# Editing a minibinder against a Bacillota carboxymuconolactone decarboxylase

The target is carboxymuconolactone decarboxylase from Bacillota.

Target sequence: MAITDFSKEYHESMFPGYESKFLETDPEFIEFFYNFAFDEVVKQDNLDDHTRMIAIIATLIGCRGIDEFKAIVPAALNFGVTPVEVKEIVYQSVVYLGIGRVFPFLKIYNFICNICIC

Starting binder sequence: PSLDEMAEMAEDQAELLADEAANSDDERFIGILTAQMVHNLNKVADRIEAAGVEELSEEGYEILERVIRTLQRIKPSEGADALLARVRELRARA

The predicted pose of the binder on its target:
């Protein structure tokens, strides 16, 4: 019934040392979500993690998912997506979404880079 | 970058994060970034271990301890506490 070991390890790779508050408030939802997103989908293994993160970033920009984008960008950097790659994804999305939709993502991305580059 | 340069970068990063934490209600975002900084500083500590504890200057150790205390103030955590203890141990050996 618990979150699988694979899900836990994948989540730790994305968010080292971080525990979601939803584990406290919505444990059953988090169990289903983690085991689907970070185990079952990932185990399909037709996308490597680098490519998977790029696709997720593009999807989040497209659906105006800025809160999830805030979480996923640090995770993408942990999987080896480079800062210039993320910025290029943000830039490329302007031609399909428009600057007004994309500009908040560029601003938060620049801030994340200032914190997460070692 | 040198170990001392890494310490100075970490201080700049912690100041930016502290500023954001003071001006934002986005606790999840601050939490993720704080945990990420603790993780990155553990990697800096790994590099100190590998290079030798004296390769970071006394000022560098002071900066790292100050950075970690800033992270503890932003969001208390066992990870940050363990990291502070680890850096203090390395400093004592330097």
């Amino acid at each position: 019934m618990a979150i699988t070991d694979f899900s836990k390890e994948y989540h730790e790779s994305m968010f080292p040392g971080y525990e979601s508050k939803f584990l406290e408030t919505d444990p059953e939802f988090i169990e289903f979500f983690y085991n689907f997103a970070f185990d079952e989908v990932v185990k399909q293994d037709n996308l490597d993690d680098h490519t998977r993160m790029i696709a997720i970033i593009a999807t989040l920009i497209g659906c105006r998912g800025i809160d999830e984008f805030k979480a996923i960008v640090p995770a993408a950097l942990n999987f080896g997506v480079t800062p210039v790659e993320v910025k290029e994804i943000v830039y490329q999305s302007v031609v399909y979404l428009g600057i007004g939709r994309v500009f908040p993502f560029l601003k938060i991305y620049n801030f994340i880079c200032n914190i997460c580059i070692c | 970058p040198s170990l001392d340069e890494m310490a100075e970068m970490a201080e700049d990063q912690a100041e930016l994060l502290a500023d954001e934490a003071a001006n934002s209600d986005d606790e999840r975002f601050i939490g993720i970034l704080t945990a990420q900084m603790v993780h990155n500083l553990n990697k800096v500590a790994d590099r100190i271990e590998a290079a030798g504890v004296e390769e970071l200057s006394e000022e560098g150790y002071e900066i790292l301890e100050r950075v970690i205390r800033t992270l503890q103030r932003i969001k208390p955590s066992e990870g940050a506490d363990a990291l502070l203890a680890r850096v203090r141990e390395l400093r004592a050996r330097a």

All structures and binding outcomes here are computed predictions, and none has been tested by experiment.

## Step 1: Position 20

The first edit changes glutamate 20 to tyrosine in helix 1 of the binder, where the glutamate lies against the target's Phe111. The result is a predicted gain. Tyr20 keeps that contact, and the binder's Gln36 now meets the target's Cys116. An aromatic ring probably suits the nonpolar face of Phe111 better than a carboxylate does. This design becomes the parent sequence, the best so far, on which further edits are made and against which they are judged.

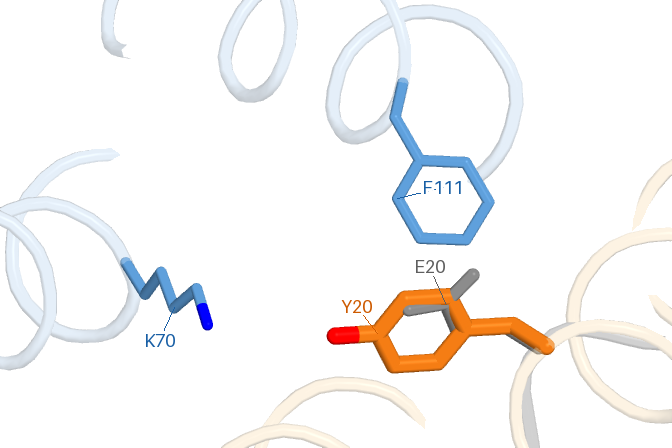
Glutamate 20 to tyrosine near the target's Lys70 and Phe111, with the old side chain in gray, the new one in orange and target residues in blue. Each close-up shows one of several predicted models, with close polar atoms joined by dashes; some don't hold up in repeat predictions, and the text doesn't count them.

## Step 2: Position 28

Arginine 28, which forms a salt bridge from helix 2 to the target's Glu68, is changed to glutamine. Predicted binding is weaker, and the edit is dropped. Gln28 only grazes the target's Tyr18, Phe22, Asp67 and Ala71, and farther away the binder's Asn40 loses a hydrogen bond to the backbone of target Cys116. Removing the charge pair is the likely cause.

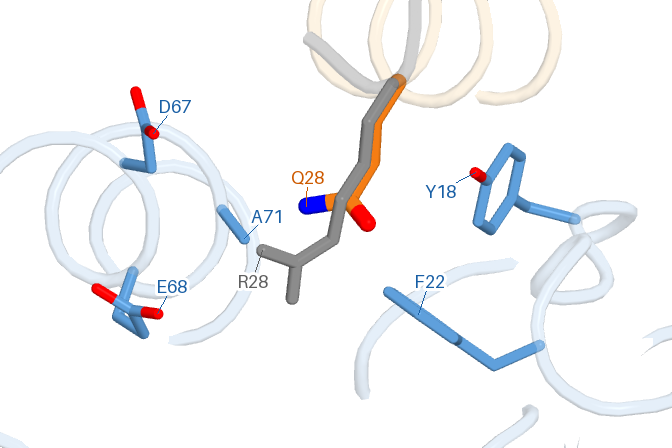
Arginine 28 to glutamine, with the target's Tyr18, Phe22, Asp67, Glu68 and Ala71.

## Step 3: Position 35

This step changes alanine 35 to valine in helix 2, at a site facing the target's Tyr18. The edit is predicted to be harmful and is not kept. Val35 touches the target's Gly17 as well as Tyr18, so the added contact brings no benefit. A β-branched side chain may crowd this target loop, and it is also less suited to a helix than alanine.

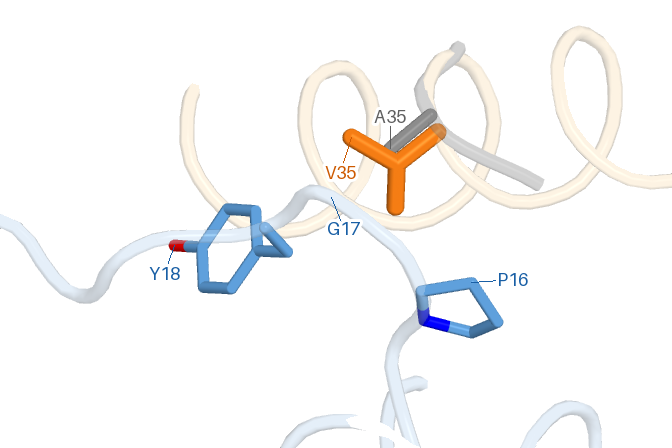
Alanine 35 to valine beside the target's Pro16, Gly17 and Tyr18.

## Step 4: Position 9

Methionine 9 in helix 1 brushes the target's last residues, Ile117 and Cys118, and is changed to valine. The edit is predicted to be harmless but no help, so the parent sequence stays. Val9 has no lasting contact with the target, while the binder's Gln13 gains a hydrogen bond to the backbone of target Ile115. The methionine's light contact appears dispensable in this setting.

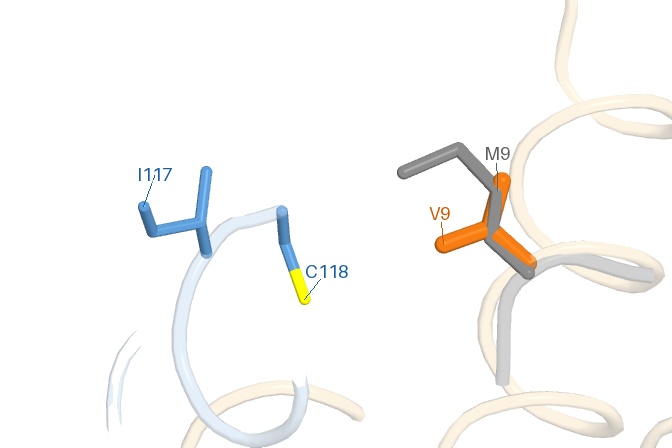
Methionine 9 to valine near the target's Ile117 and Cys118.

## Step 5: Positions 20 and 39

Two edits are combined: tyrosine 20 to alanine, opposite the target's Phe111, and histidine 39 to tryptophan, where helix 2 meets the target's Pro16. Together they give a predicted loss, and neither is kept. Both new residues retain their partners, but the binder's Ile32 parts from the target's Pro74. Reduced cover of Phe111 would fit step 1, although the bulk of tryptophan could equally be responsible.

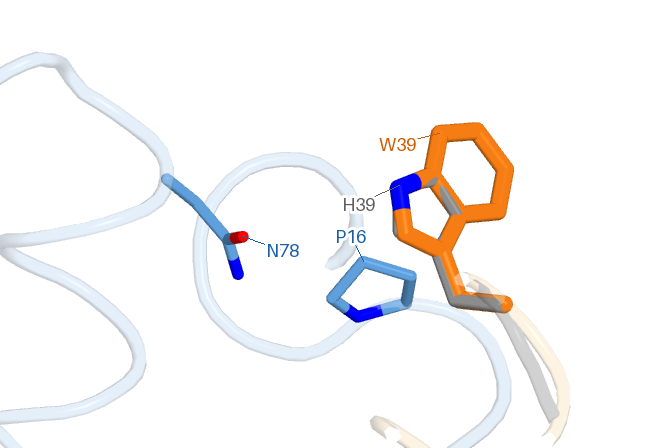
Histidine 39 to tryptophan, with the target's Pro16 and Asn78.

## Step 6: Position 28

Here arginine 28 is changed to valine, replacing the salt-bridge partner of the target's Glu68. A predicted loss follows, and the arginine stays. Val28 makes only slight contact with the target's Tyr18. New hydrogen bonds from the binder's Gln13 to the backbone of target Asn114 and Ile115 do not compensate. Polar and nonpolar neutral replacements both fall short, which suggests that the positive charge matters.

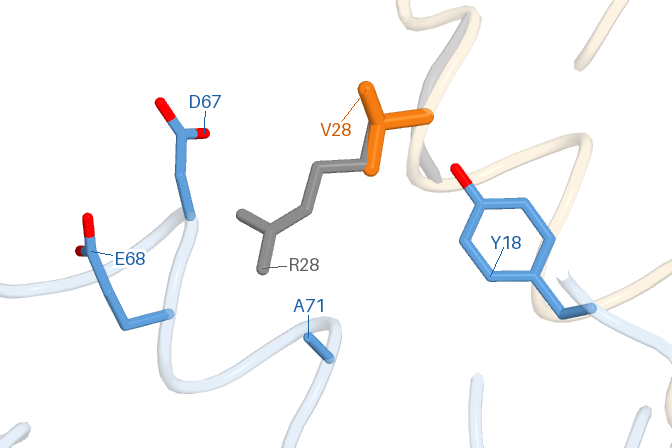
Arginine 28 to valine, with the target's Tyr18, Asp67, Glu68 and Ala71.

## Step 7: Positions 10 and 51

This step changes alanine 10 to lysine in helix 1 and alanine 51 to glutamate in helix 2. Neither alanine is in regular contact with the target. Predicted binding is stronger, and both edits enter the parent sequence.

Lys10 forms a hydrogen bond to the backbone of the target's Ile117, while Glu51 remains off the interface. The binder's Gln13 also gains a bond to the backbone of target Asn114, and its Lys43 reaches target Cys118. A better hold on the target's C-terminal tail is a plausible explanation, but neither edit is tested alone.

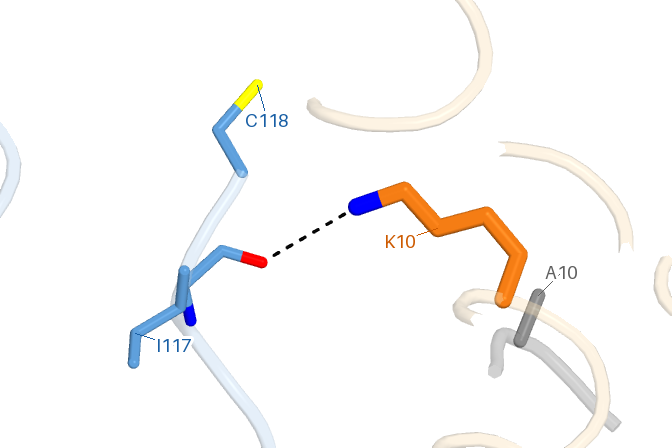
Alanine 10 to lysine beside the target's Ile117 and Cys118.

## Step 8: Position 13

Glutamine 13 is changed to phenylalanine. From helix 1, the glutamine forms hydrogen bonds to the backbone of the target's Asn114 and Ile117 and rests against Ile115. The predicted loss is large, and the edit is discarded. Phe13 touches Asn114 and Ile115 but cannot make those bonds, and the binder's Leu16 loses contact with Ile115. The exposed target backbone probably needs a polar partner here.

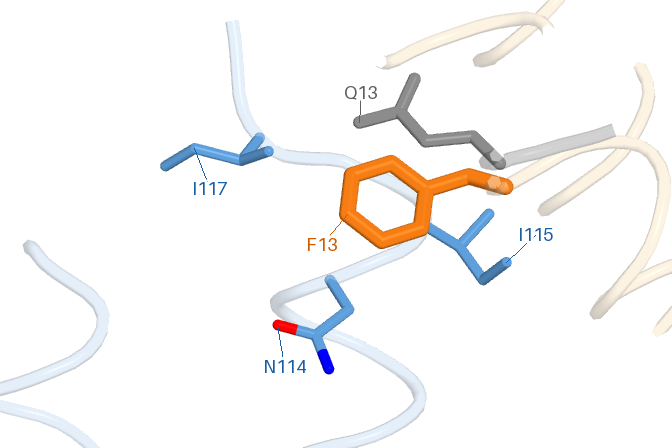
Glutamine 13 to phenylalanine, with the target's Asn114, Ile115 and Ile117.

## Step 9: Position 40

The next edit is asparagine 40 to lysine in helix 2. The asparagine bonds to the backbone of the target's Cys116 and touches Cys118. Lysine is predicted to be harmful and is not carried forward. It retains the Cys118 contact but not the hydrogen bond, and the binder's Met37 and Lys43 come away from target Ile115 and Cys118, respectively. Lysine may be too long to place its polar group where the amide sits.

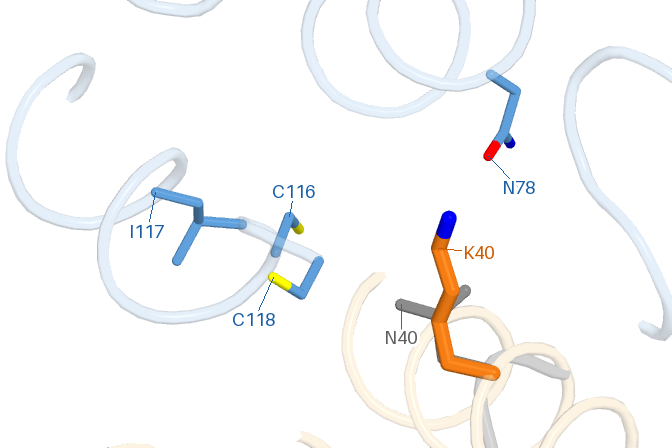
Asparagine 40 to lysine, with the target's Asn78, Cys116, Ile117 and Cys118.

## Step 10: Position 29

Phenylalanine 29, early in helix 2, lies against the target's Lys70, Ile108, Phe111 and Ile112. Changing it to tyrosine makes predicted binding much weaker, so the parent sequence is unchanged. Of those partners, Tyr29 keeps only Lys70. The added hydroxyl probably makes the side chain too long for this largely nonpolar pocket, where it would also be costly to bury.

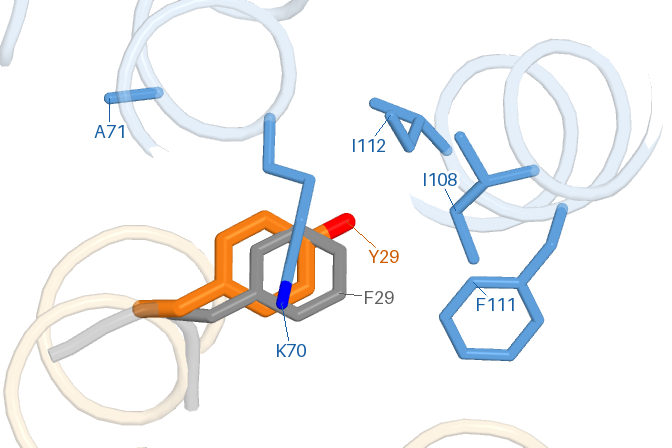
Phenylalanine 29 to tyrosine, with the target's Lys70, Ala71, Ile108, Phe111 and Ile112.

## Step 11: Position 9

Methionine 9, still in light contact with the target's Ile117 and Cys118, is changed to alanine. This is a predicted loss, and the methionine stays. Ala9 does not reach the target. The binder's Gln13 loses its bond to target Asn114, and its Gln36 and Lys43 separate from target Cys116 and Cys118. Valine also gives up direct contact but is tolerated in an earlier parent sequence, so any effect of size here is probably indirect.

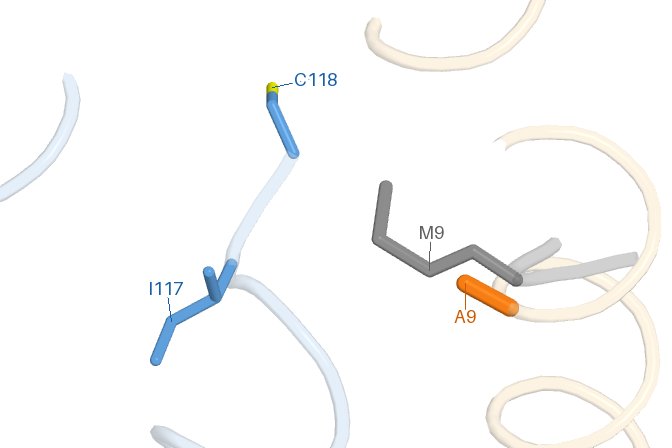
Methionine 9 to alanine near the target's Ile117 and Cys118.

## Step 12: Position 37

This step changes methionine 37 to tryptophan, where helix 2 rests on the target's Ile115. The edit is predicted to be very harmful and is dropped. Trp37 still touches Ile115, but the binder's Lys10 loses its bond to target Ile117, and its Ile32 and Gln36 lose target Pro74 and Cys116. New contacts appear along the target loop from Phe15 to Gly17, suggesting that the rigid indole shifts the binder out of position.

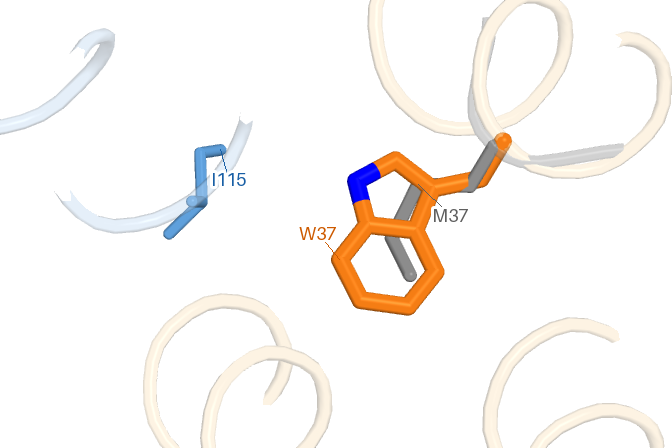
Methionine 37 to tryptophan beside the target's Ile115.

## Step 13: Position 16

Leucine 16, a helix 1 contact for the target's Ile115, is changed to phenylalanine. A large predicted loss results, and the leucine is retained. Phe16 spreads across the target's Phe111, Asn114 and Ile115, but the hydrogen bonds from binder Lys10 to target Ile117 and from binder Gln13 to target Asn114 disappear. The larger ring seems to gain its contacts at the expense of the fit along the tail.

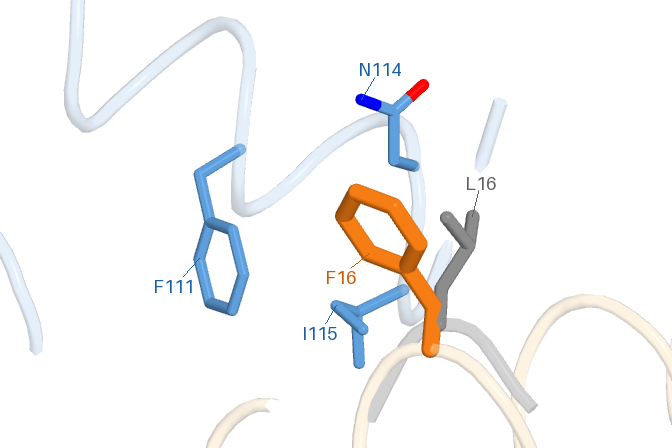
Leucine 16 to phenylalanine, with the target's Phe111, Asn114 and Ile115.

## Step 14: Position 33

The edit is leucine 33 to glutamate, at another helix 2 site touching the target's Ile115. Predicted binding is far weaker, and the edit is set aside. Glu33 lies against the target's Pro74 and Cys116 instead, and the binder's Lys10 and Gln13 lose their bonds to target Ile117 and Asn114. Placing an unpaired charge among nonpolar groups is the likely cost.

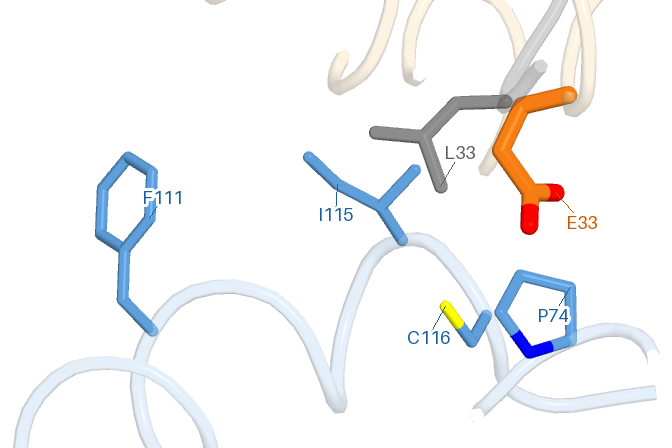
Leucine 33 to glutamate, with the target's Pro74, Phe111, Ile115 and Cys116.

## Step 15: Position 40

Asparagine 40, which bonds to the backbone of the target's Cys116 and touches Cys118, is now changed to serine. The predicted loss is large, and the parent sequence stands. Ser40 only skims Cys118 and makes no bond to Cys116. The bonds from binder Lys10 to target Ile117 and from binder Gln13 to target Asn114 also go. With both a longer and a shorter polar residue faring worse, the reach of asparagine appears important.

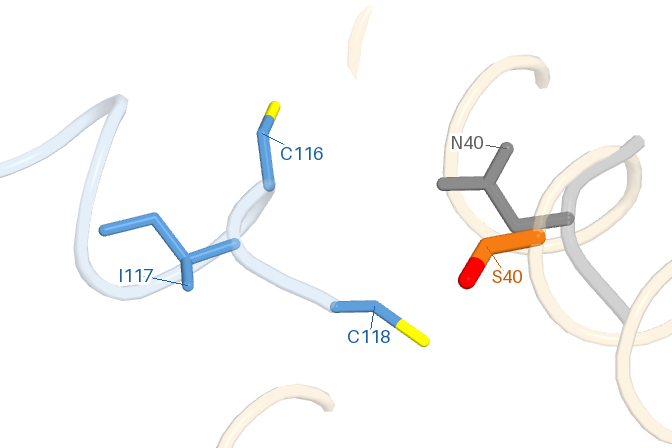
Asparagine 40 to serine, with the target's Cys116, Ile117 and Cys118.

## Step 16: Positions 28 and 29

This step pairs arginine 28 to glutamine with phenylalanine 29 to tyrosine. The old residues supply the salt bridge to the target's Glu68 and the contacts with its Lys70, Ile108, Phe111 and Ile112. The pair is predicted to be very harmful and is not kept. Gln28 has only glancing contact with the target's Tyr18, Phe22 and Ala71, and Tyr29 again holds only Lys70. Each edit is a predicted loss alone, and neither appears to rescue the other.

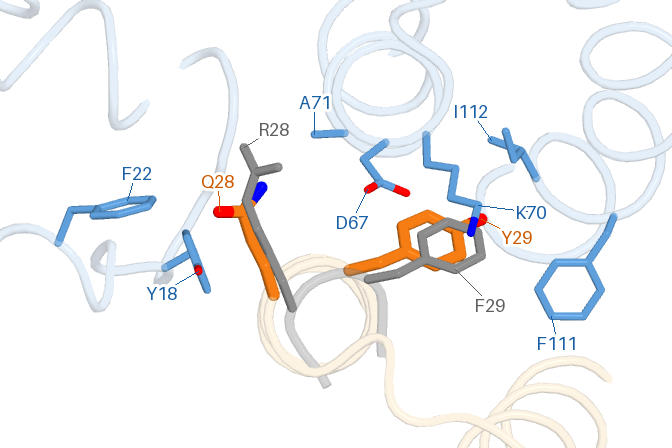
Arginine 28 to glutamine and phenylalanine 29 to tyrosine, with the target's Tyr18, Phe22, Asp67, Lys70, Ala71, Phe111 and Ile112.

## Step 17: Position 13

Glutamine 13, with its bonds to the backbone of the target's Asn114 and Ile117 and its contact with Ile115, is changed to tryptophan. Predicted binding weakens, so the glutamine stays. Like phenylalanine, Trp13 lies against Asn114 and Ile115 without the hydrogen bonds, and the binder's Leu16 loses Ile115. This again points to a need for the amide, although the contacts do not explain why tryptophan costs less than phenylalanine.

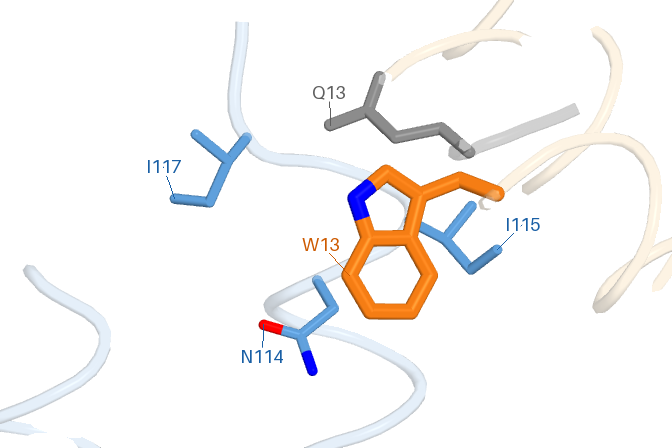
Glutamine 13 to tryptophan, with the target's Asn114, Ile115 and Ile117.

## Step 18: Positions 10 and 29

The edits are lysine 10 to arginine and phenylalanine 29 to histidine. The lysine bonds to the backbone of the target's Ile117, and the phenylalanine occupies the pocket formed by its Lys70, Ile108, Phe111 and Ile112. Predicted binding is about the same, and the parent sequence is retained.

Arg10 trades the hydrogen bond for contact with the target's Cys118, while the binder's Gln13 adds a bond to the backbone of target Ile115. His29 keeps Lys70 and Ile112. A smaller residue may therefore suffice at position 29, though the two edits could be offsetting each other.

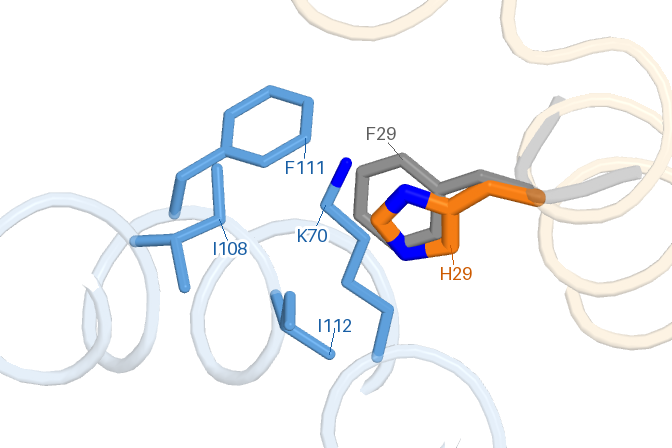
Phenylalanine 29 to histidine, with the target's Lys70, Ile108, Phe111 and Ile112.

## Step 19: Position 29

Phenylalanine 29 is changed to leucine at the same pocket of target Lys70, Ile108, Phe111 and Ile112. The edit is predicted to be helpful and joins the parent sequence. Leu29 touches only Lys70 and Ile112, so the predicted gain does not come from extra partners at this site. A compact nonpolar side chain may simply sit more comfortably. Leucine and histidine both keep the Ile112 contact that tyrosine loses, which hints that it matters more than reaching Ile108 or Phe111.

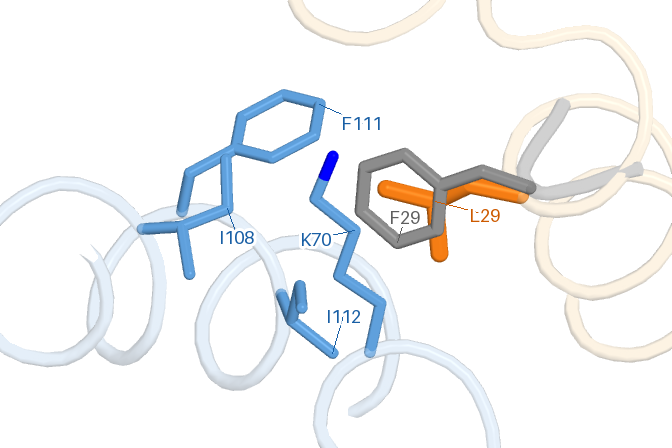
Phenylalanine 29 to leucine, with the target's Lys70, Ile108, Phe111 and Ile112.

## The final design

The best design carries alanine 10 to lysine, glutamate 20 to tyrosine, phenylalanine 29 to leucine and alanine 51 to glutamate. Its predicted binding is much stronger than that of the starting design, and its interface is modelled with confidence.

Final binder sequence: PSLDEMAEMKEDQAELLADYAANSDDERLIGILTAQMVHNLNKVADRIEAEGVEELSEEGYEILERVIRTLQRIKPSEGADALLARVRELRARA

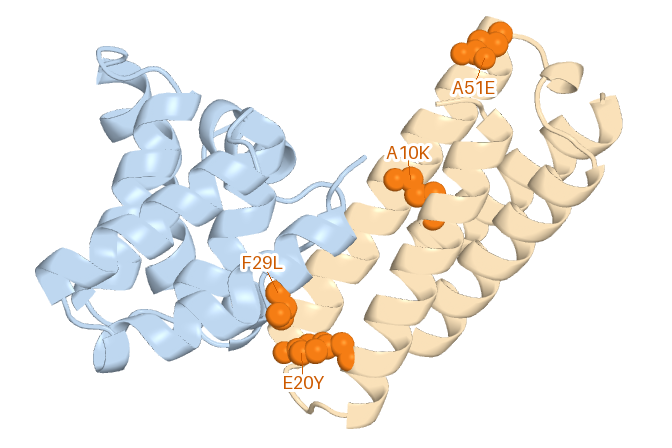
The final complex, with the target in pale blue, the binder in pale orange and the side chains that differ from the start as orange spheres.

## What the predictions favor for this target

The predictions favor nonpolar side chains of moderate size against the target's C-terminal helix. The binder's Leu16, Leu33 and Met37 surround target Ile115, and its Leu29 sits against target Lys70 and Ile112. An aromatic residue suits binder position 20, facing target Phe111.

Along the target's tail, they favor polar groups placed to reach the backbone. The binder's Gln13 bonds to Asn114 and Ile117, and its Asn40 to Cys116. Lys10 adds a bond to Ile117, though its separate value is unproven. At the other end of the interface, the favored residue at position 28 is arginine, paired with target Glu68.

Other contacts are present but not tested alone: binder Asp26 with target Lys70, Ile32 with Tyr18, Ala71 and Pro74, Gln36 with Asn78 and Cys116, His39 with Pro16, and Lys43 with Cys118.

The predictions disfavor bulky aromatics at binder positions 13, 16 and 37, tyrosine at 29, a negative charge at 33 and loss of the positive charge at 28. They also prefer alanine to valine at 35, methionine to alanine at 9, and asparagine to lysine or serine at 40. A larger side chain that touches more of this target tends to be a predicted loss when it disturbs the hydrogen bonds to the tail.